Client: The site on glutaredoxin mixes greasy side chains with long, charged ones, mostly along helices. How does a nanobody cover the first kind without stranding the second away from water?

The target sequence is: MSQVVVYSSDWCPYCMRAKALLEKKGVAFEEIKVDGKPQVRAEMAQKAGRTSVPQIWIGAKHIGGCDDLFALERAGKLDALLLV

The starting nanobody is: QVQLVESGGGLVQPGGSLRLSCVASGFTLSPDDYYVDGWFRQAPGKEREGLSRIYSDPGGTTSYSDSVKGRFTISRDNAKNTVYLQMNSLKPEDTAVYYCARIMILLYDPGVGDYWGQGTQVTVSS

The predicted pose of the binder on its target:
């Protein structure tokens, strides 16, 4: 039931990998594209503490980027975060 | 052992066409593997930009950047392990080194990322 939000850039390989993992798990997510939108990228950077894409939230929890998302999956912890 | 090799670059006049090929070899793919093949380019002094991509799903979902939509077409021939980029209506600003890439999605392998070819030069000039 948690809302998933992904800040992304269209042609970033890490963004493609992160989105593909969520899609494979059947997870709906809101994608916020930063391409050509410096104010949106600045807002992401302020919220995440990082300037790189992707940046991922599950509910209120900042997960981090692609490597952080995959680390949770590798540890068997991602499915629980995606559920209520 | 895993390799992507581009070919088909060269010199062409404005308004002309070229077809690039990207031959993939050495990949050991399972039915559960998911990946994206894409074309990128980099002009001197500029950041690499994405142009087109085709997903490994059976439907072959494609997408294009606005800079090339309507002029470039990506396609794939699975029997030849080859991805193509048909480039029409070429302009001088399309001059760049063109790279193909394969972005692998493996759920349990954090070391798997993307694979890149060596690049092929495309020059659009009179």
């Amino acid at each position: 039931m948690s809302q998933v939000v992904v800040y992304s850039s269209d042609w970033c390989p890490y963004c493609m990998r992160a989105k593909a993992l969520l899609e494979k798990k059947g997870v709906a997510f809101e994608e916020i594209k930063v391409d050509g939108k410096p104010q949106v990228r600045a807002e992401m950077a302020q919220k995440a503490g990082r300037t790189s894409v992707p940046q991922i939230w599950i509910g209120a929890k900042h997960i981090g980027g692609c490597d952080d998302l995959f680390a949770l999956e590798r540890a068997g912890k991602l499915d629980a975060l995606l559920l209520v | 052992q895993v390799q992507l090799v581009e070919s088909g670059g060269g010199l062409v006049q404005p308004g002309g066409s070229l077809r690039l090929s990207c031959v993939a070899s050495g990949f050991t793919l399972s039915p559960d593997d998911y990946y994206v093949d894409g074309w990128f380019r980099q002009a001197p002094g500029k950041e690499r930009e994405g142009l087109s991509r085709i997903y490994s799903d059976p439907g072959g979902t494609t997408s294009y950047s606005d800079s090339v939509k309507g002029r470039f077409t990506i396609s794939r021939d699975n029997a030849k392990n080859t991805v193509y980029l048909q480039m029409n209506s070429l302009k001088p600003e399309d001059t760049a080194v063109y790279y193909c890439a394969r972005i692998m999605i493996l759920l349990y392998d954090p070391g798997v990322g993307d694979y890149w070819g060596q690049g092929t030069q495309v020059t659009v000039s009179s």

Consultant: We can compare swaps step by step against the baseline, the best design so far. All structures and outcomes here are computed predictions, not measurements, and real binding may differ. Numbering runs sequentially along each chain, without an antibody scheme, and swaps are always in the binder.

Client: The binder's I103, in CDR3, rests against the target's P13, M16 and R17. Would an I103M variant outcompete the baseline?

Consultant: No, it is predicted to lose by a wide margin, and no reliable bound arrangement emerges. Methionine is also greasy, but its flexible, unbranched chain may fit this patch less well.

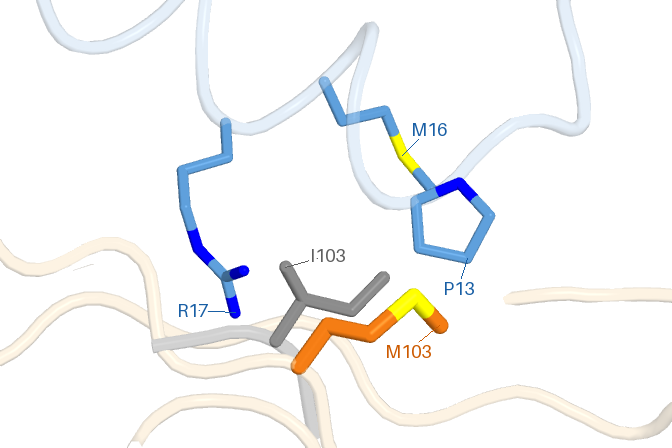
I103M beside target P13, M16 and R17, with the old side chain gray, the new one orange and target residues blue. Only one of the repeated predictions is pictured each time, with dashes for its possible hydrogen bonds; a bond that most other predictions lack is treated as absent in the text.

Client: Is I103T, replacing that same isoleucine, worse at binding than the baseline?

Consultant: Yes, far worse in the prediction, with no convincing placement on the target. Threonine keeps the branching but is smaller and more polar, so branching alone seems insufficient.

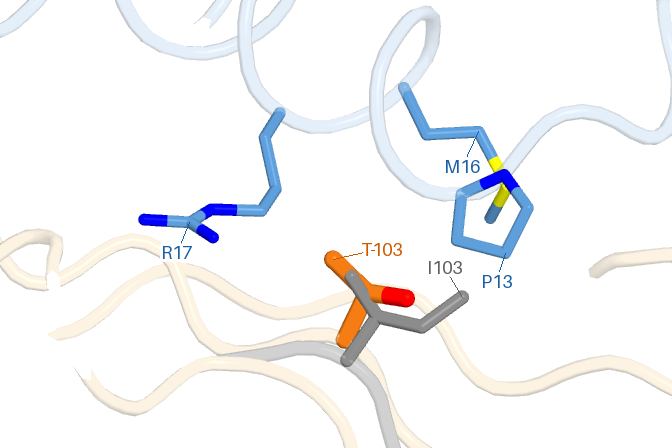
I103T with target P13, M16 and R17.

Client: The binder's D32, in CDR1, has no consistent contact with the target. How do you rate D32A?

Consultant: Harmful to predicted binding, most likely. The complex becomes uncertain, and the contacts don't explain why removing this charge matters.

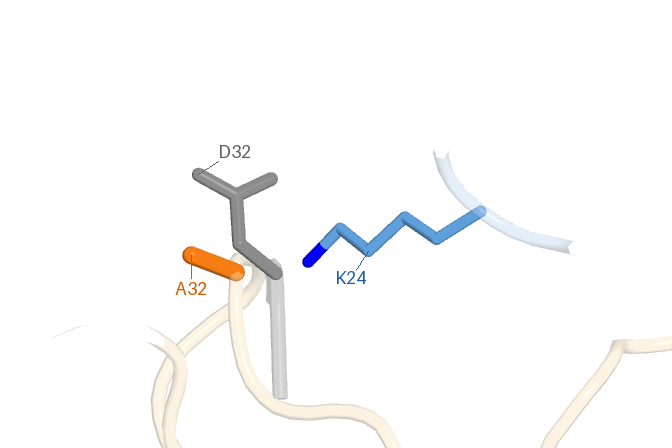
D32A with target K24.

Client: True or false: I103Q, at the position lying against target P13, M16 and R17, would favor binding.

Consultant: False; it is expected to disfavor binding strongly. No dependable complex is modelled. Glutamine's amide may have to shed water here without finding hydrogen-bond partners in return.

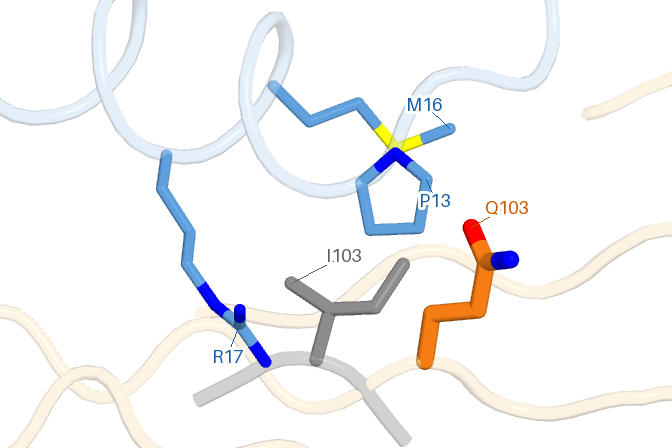
I103Q with target P13, M16 and R17.

Client: D32E/L106Y changes that CDR1 aspartate along with a CDR3 leucine that only grazes target F70. Does it hurt or help?

Consultant: It hurts predicted binding and leaves the binder's placement unresolved. One swap lengthens an acid and the other adds an aromatic ring, but their effects can't be separated.

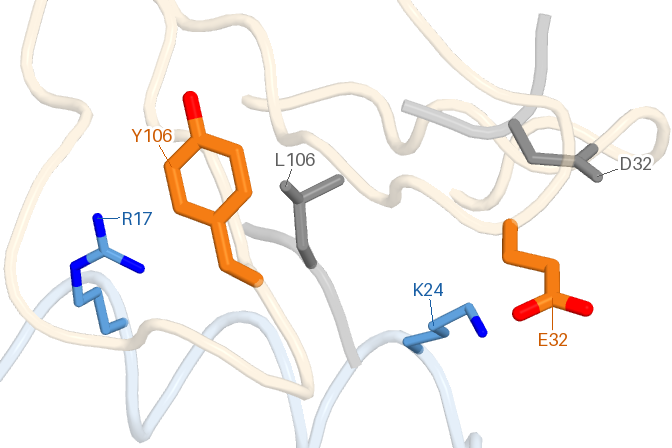
D32E/L106Y with target R17 and K24.

Client: Is the interaction likely to be reinforced by L106V, changing only the leucine that brushes target F70?

Consultant: No, it is predicted to be badly undermined, with no trustworthy complex. So faint a contact doesn't explain that. Valine branches next to the backbone and might alter the loop's shape.

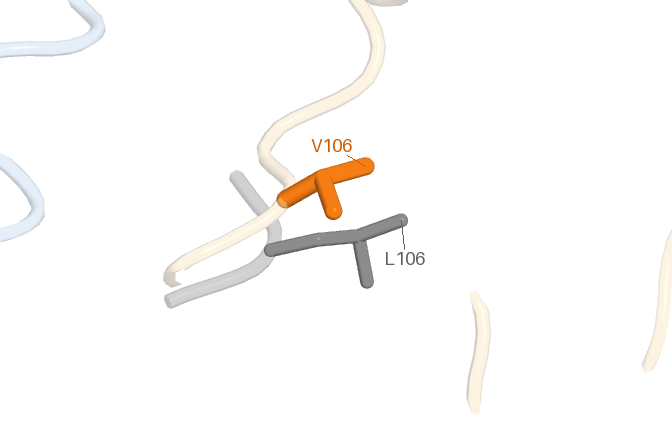
L106V, with no target residue close enough to be drawn.

Client: The binder's G113, in CDR3, just reaches target R17. Would G113Y outcompete the baseline?

Consultant: No, it is expected to lose heavily, and its docking is unclear. The loop may need glycine's backbone freedom, or may lack room for a ring.

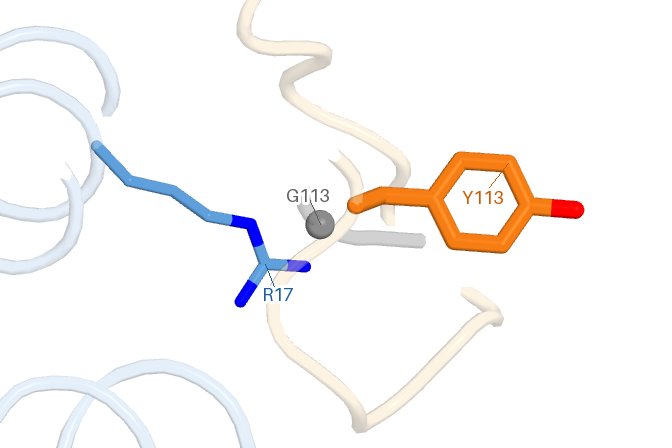
G113Y with target R17.

Client: The binder's R53, in CDR2, hydrogen-bonds to the backbone of target D10 and lies against W11 and M16. Is R53M/L106F, which also replaces the leucine near target F70, worse at binding?

Consultant: Yes, it is computed to be worse, with no settled arrangement. Methionine cannot donate arginine's hydrogen bond, a plausible cost, though the phenylalanine could also be responsible.

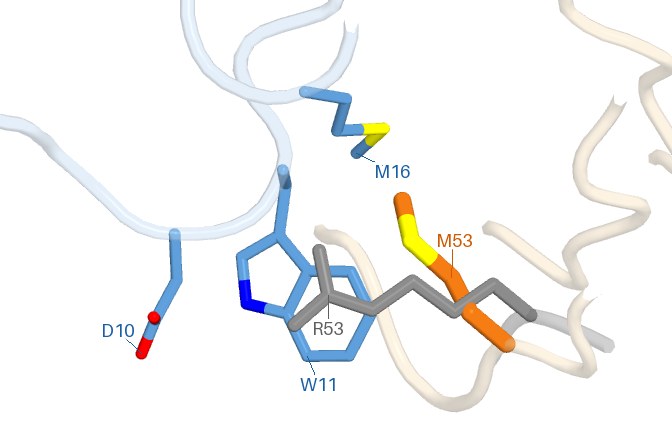
R53M with target D10, W11 and M16.

Client: The binder's I105, in CDR3, sits against target R17 and A20. How do you rate I105L?

Consultant: Beneficial, most likely, with a large predicted gain. L105 keeps both contacts and adds target M16. Leucine has the same atoms but branches farther from the backbone, which probably fits this helix face better. I105L joins the baseline.

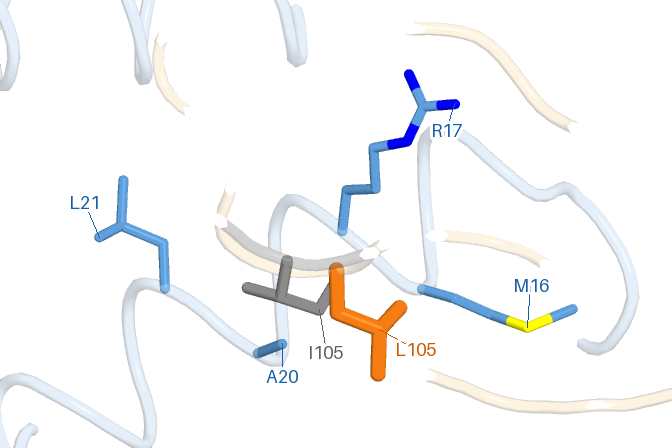
I105L with target M16, R17, A20 and L21.

Client: In this baseline, binder I103 still meets target P13, M16 and R17. True or false: I103Y would favor binding.

Consultant: False; predicted binding weakens. Y103 keeps P13 and M16 but loses R17, while binder R53 trades its hydrogen bond to the target's D10 backbone for a salt bridge with that residue. The ring may be too bulky to sit as isoleucine does.

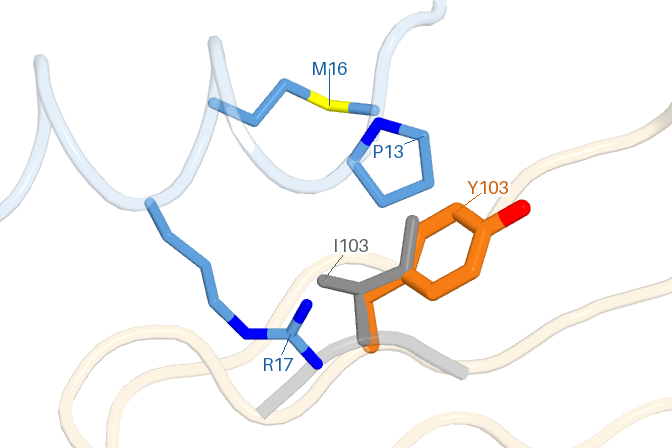
I103Y with target P13, M16 and R17.

Client: R53V/I103Y pairs that swap with replacing the arginine that contacts target D10 and W11. Does it hurt or help?

Consultant: It hurts greatly in the prediction, and no credible complex remains. Since I103Y alone costs less, R53V appears to add damage, perhaps because valine has neither arginine's reach nor its hydrogen-bond donors.

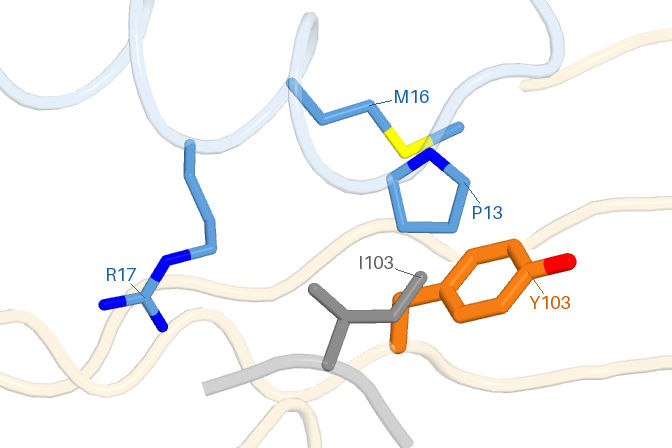
I103Y in the double swap, with target P13, M16 and R17.

Client: Is the interaction likely to be reinforced by I103S, putting a small residue where isoleucine meets target P13, M16 and R17?

Consultant: No, it is predicted to be severely undermined. S103 only skims P13. Binder V36 now meets target M16, and binder R53 forms a salt bridge with target D10, but these apparently cannot replace isoleucine's nonpolar packing.

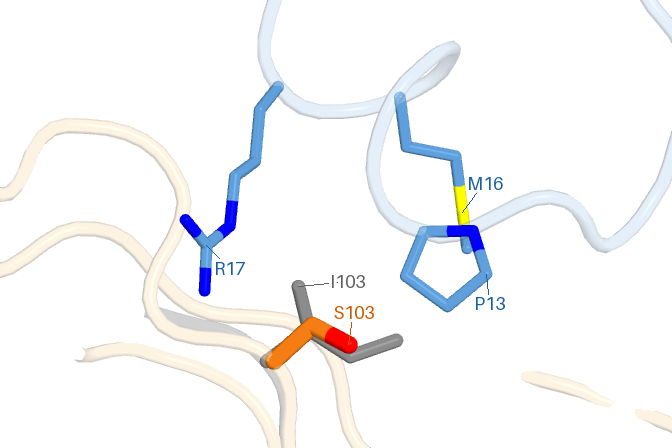
I103S with target P13, M16 and R17.

Client: The binder's L105 covers target M16, R17 and A20. Would L105P outcompete the baseline?

Consultant: No, it is expected to fall far behind, with no reliable placement. Proline lacks leucine's reach and restricts the backbone, so it may both remove packing and distort CDR3.

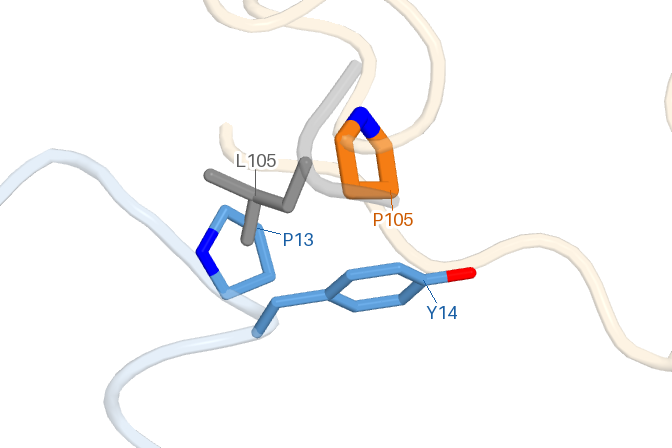
L105P, with the old binder laid onto the new pose and target P13 and Y14 drawn.

Client: The binder's Y108, in CDR3, touches and hydrogen-bonds to target E73, and has a backbone hydrogen bond to target R74. Is Y108I worse at binding?

Consultant: No, it is predicted to be better. I108 gives up the E73 hydrogen bond, keeps the backbone bond and nestles against target F70 and R74. Binder P110 also gains contact with R74, although target R17 loses a backbone hydrogen bond from binder V112 and a salt bridge with binder D114. Nonpolar packing on the phenyl ring and arginine's carbon chain plausibly outweighs those losses. Y108I is carried forward.

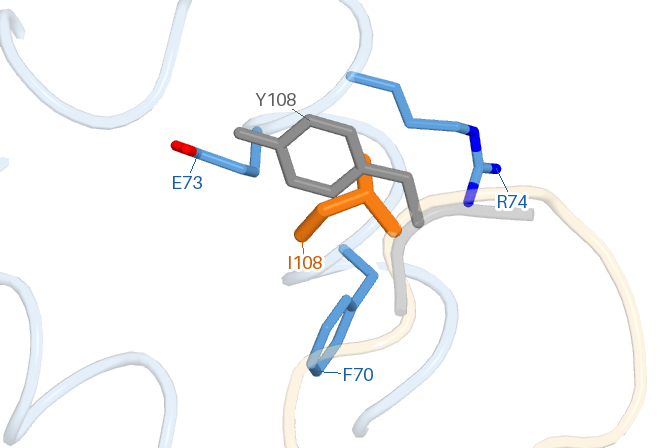
Y108I with target F70, E73 and R74.

Client: L105I/P110L changes two CDR3 residues, the leucine on target M16, R17 and A20 and the proline on target R74. True or false: it would favor binding.

Consultant: False; modelled binding drops sharply. I105 holds only R17, and L110 hardly reaches R74. Target R17 loses binder I103's packing and binder L107's backbone hydrogen bond, though it regains the D114 salt bridge, and binder I108 leaves target F70. The earlier comparison at 105 suggests isoleucine contributes, but P110L's share is unknown.

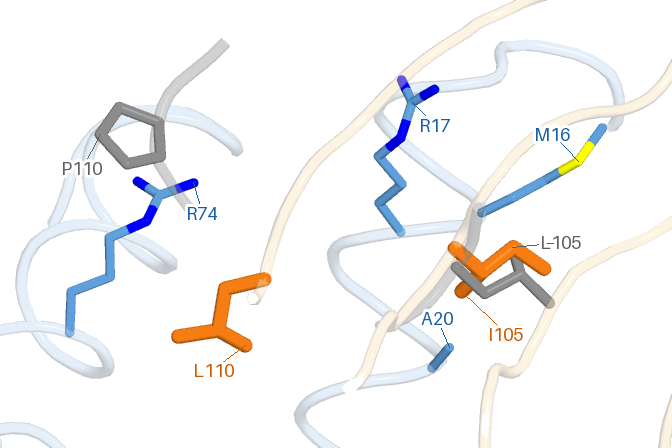
L105I/P110L with target M16, R17, A20 and R74.

Client: In CDR3, V112 now has no steady target contact, and D114 only brushes target P13 and Y14. Does V112D/D114V hurt or help?

Consultant: It helps predicted binding. D112 touches and hydrogen-bonds to target Y14 and makes a backbone hydrogen bond to target R17, while V114 settles on P13 and Y14. Target R74 gains a salt bridge with binder D109 and loses contact with binder P110. The exchange seems to put the acid where it has a partner and the greasy group against two rings. Neither swap can take sole credit, and both enter the baseline.

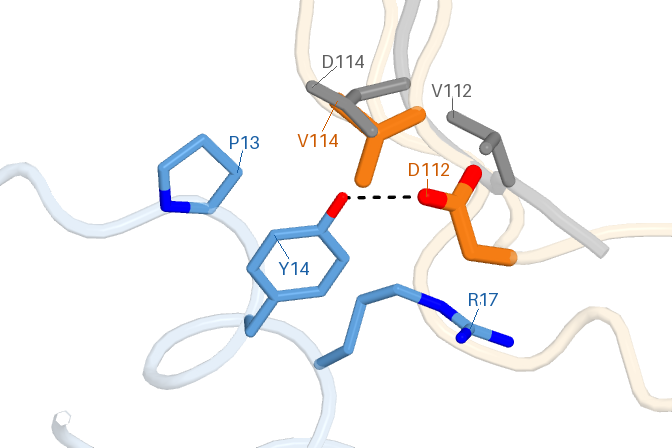
V112D/D114V with target P13, Y14 and R17.

Client: Binder R53 contacts target D10, W11 and M16, and binder L105 contacts target M16, R17 and A20. Is the interaction likely to be reinforced by R53S/L105I?

Consultant: No, it is expected to be greatly undermined. S53 scarcely reaches W11, and I105 makes only glancing contact with target M16, R17, A20 and F70. Two neighboring patches seem to loosen together, and the loss can't be apportioned.

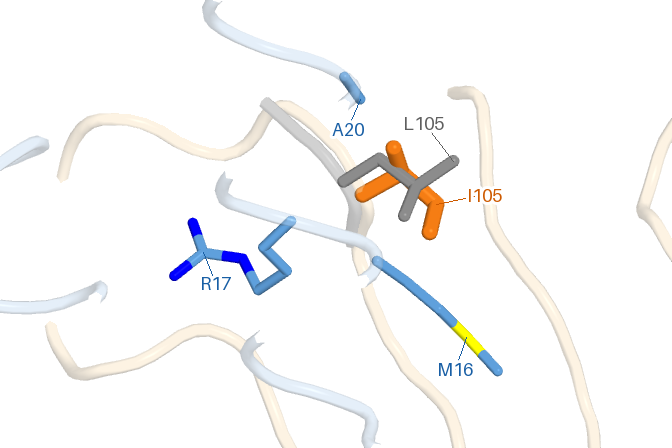
L105I with target M16, R17 and A20.

Client: Which design comes out best overall?

Consultant: The one carrying I105L/Y108I/V112D/D114V. It is predicted to bind far better than the start, and its interface is modelled with confidence.

Its sequence is: QVQLVESGGGLVQPGGSLRLSCVASGFTLSPDDYYVDGWFRQAPGKEREGLSRIYSDPGGTTSYSDSVKGRFTISRDNAKNTVYLQMNSLKPEDTAVYYCARIMLLLIDPGDGVYWGQGTQVTVSS

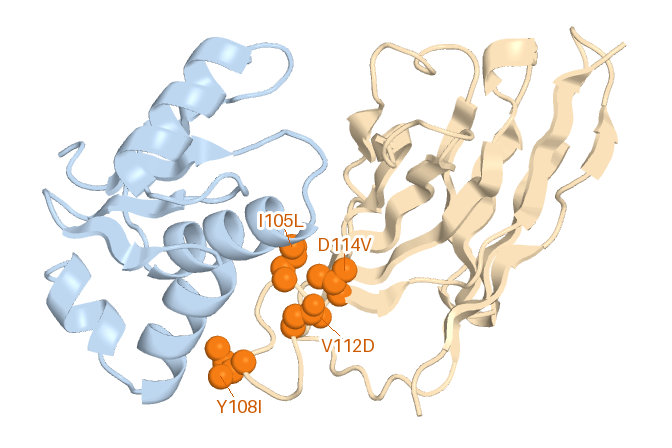
The whole final complex, with the target pale blue, the binder pale orange and side chains that differ from the start as orange spheres.

Client: So what does this target want from a binder?

Consultant: The predictions favor a CDR3 with closely fitted aliphatic side chains. That means isoleucine at 103 against target P13, M16 and R17, leucine at 105 against M16, R17 and A20, and isoleucine at 108 against F70, E73 and R74. In the final model, binder L106 also covers target A20, L21 and K24, and binder V114 covers target P13 and Y14.

Polar groups find partners around that packing. Target R17 hydrogen-bonds to the binder's backbone at 104, 107 and 112, while binder acids D112 and D109 pair with target Y14 and R74, respectively. Binder R53 reaches the backbone of target D10 and joins framework residues F40 and S65 against target W11.

The predictions disfavor every replacement tried at 103, whether polar, flexible or aromatic, as well as proline or isoleucine at 105, valine at 106, tyrosine at 113 and alanine at 32. They also lean toward keeping R53, though it changes only in paired swaps. Above all, they favor side-chain shape over general greasiness, and they give no support to trading close packing for an extra salt bridge.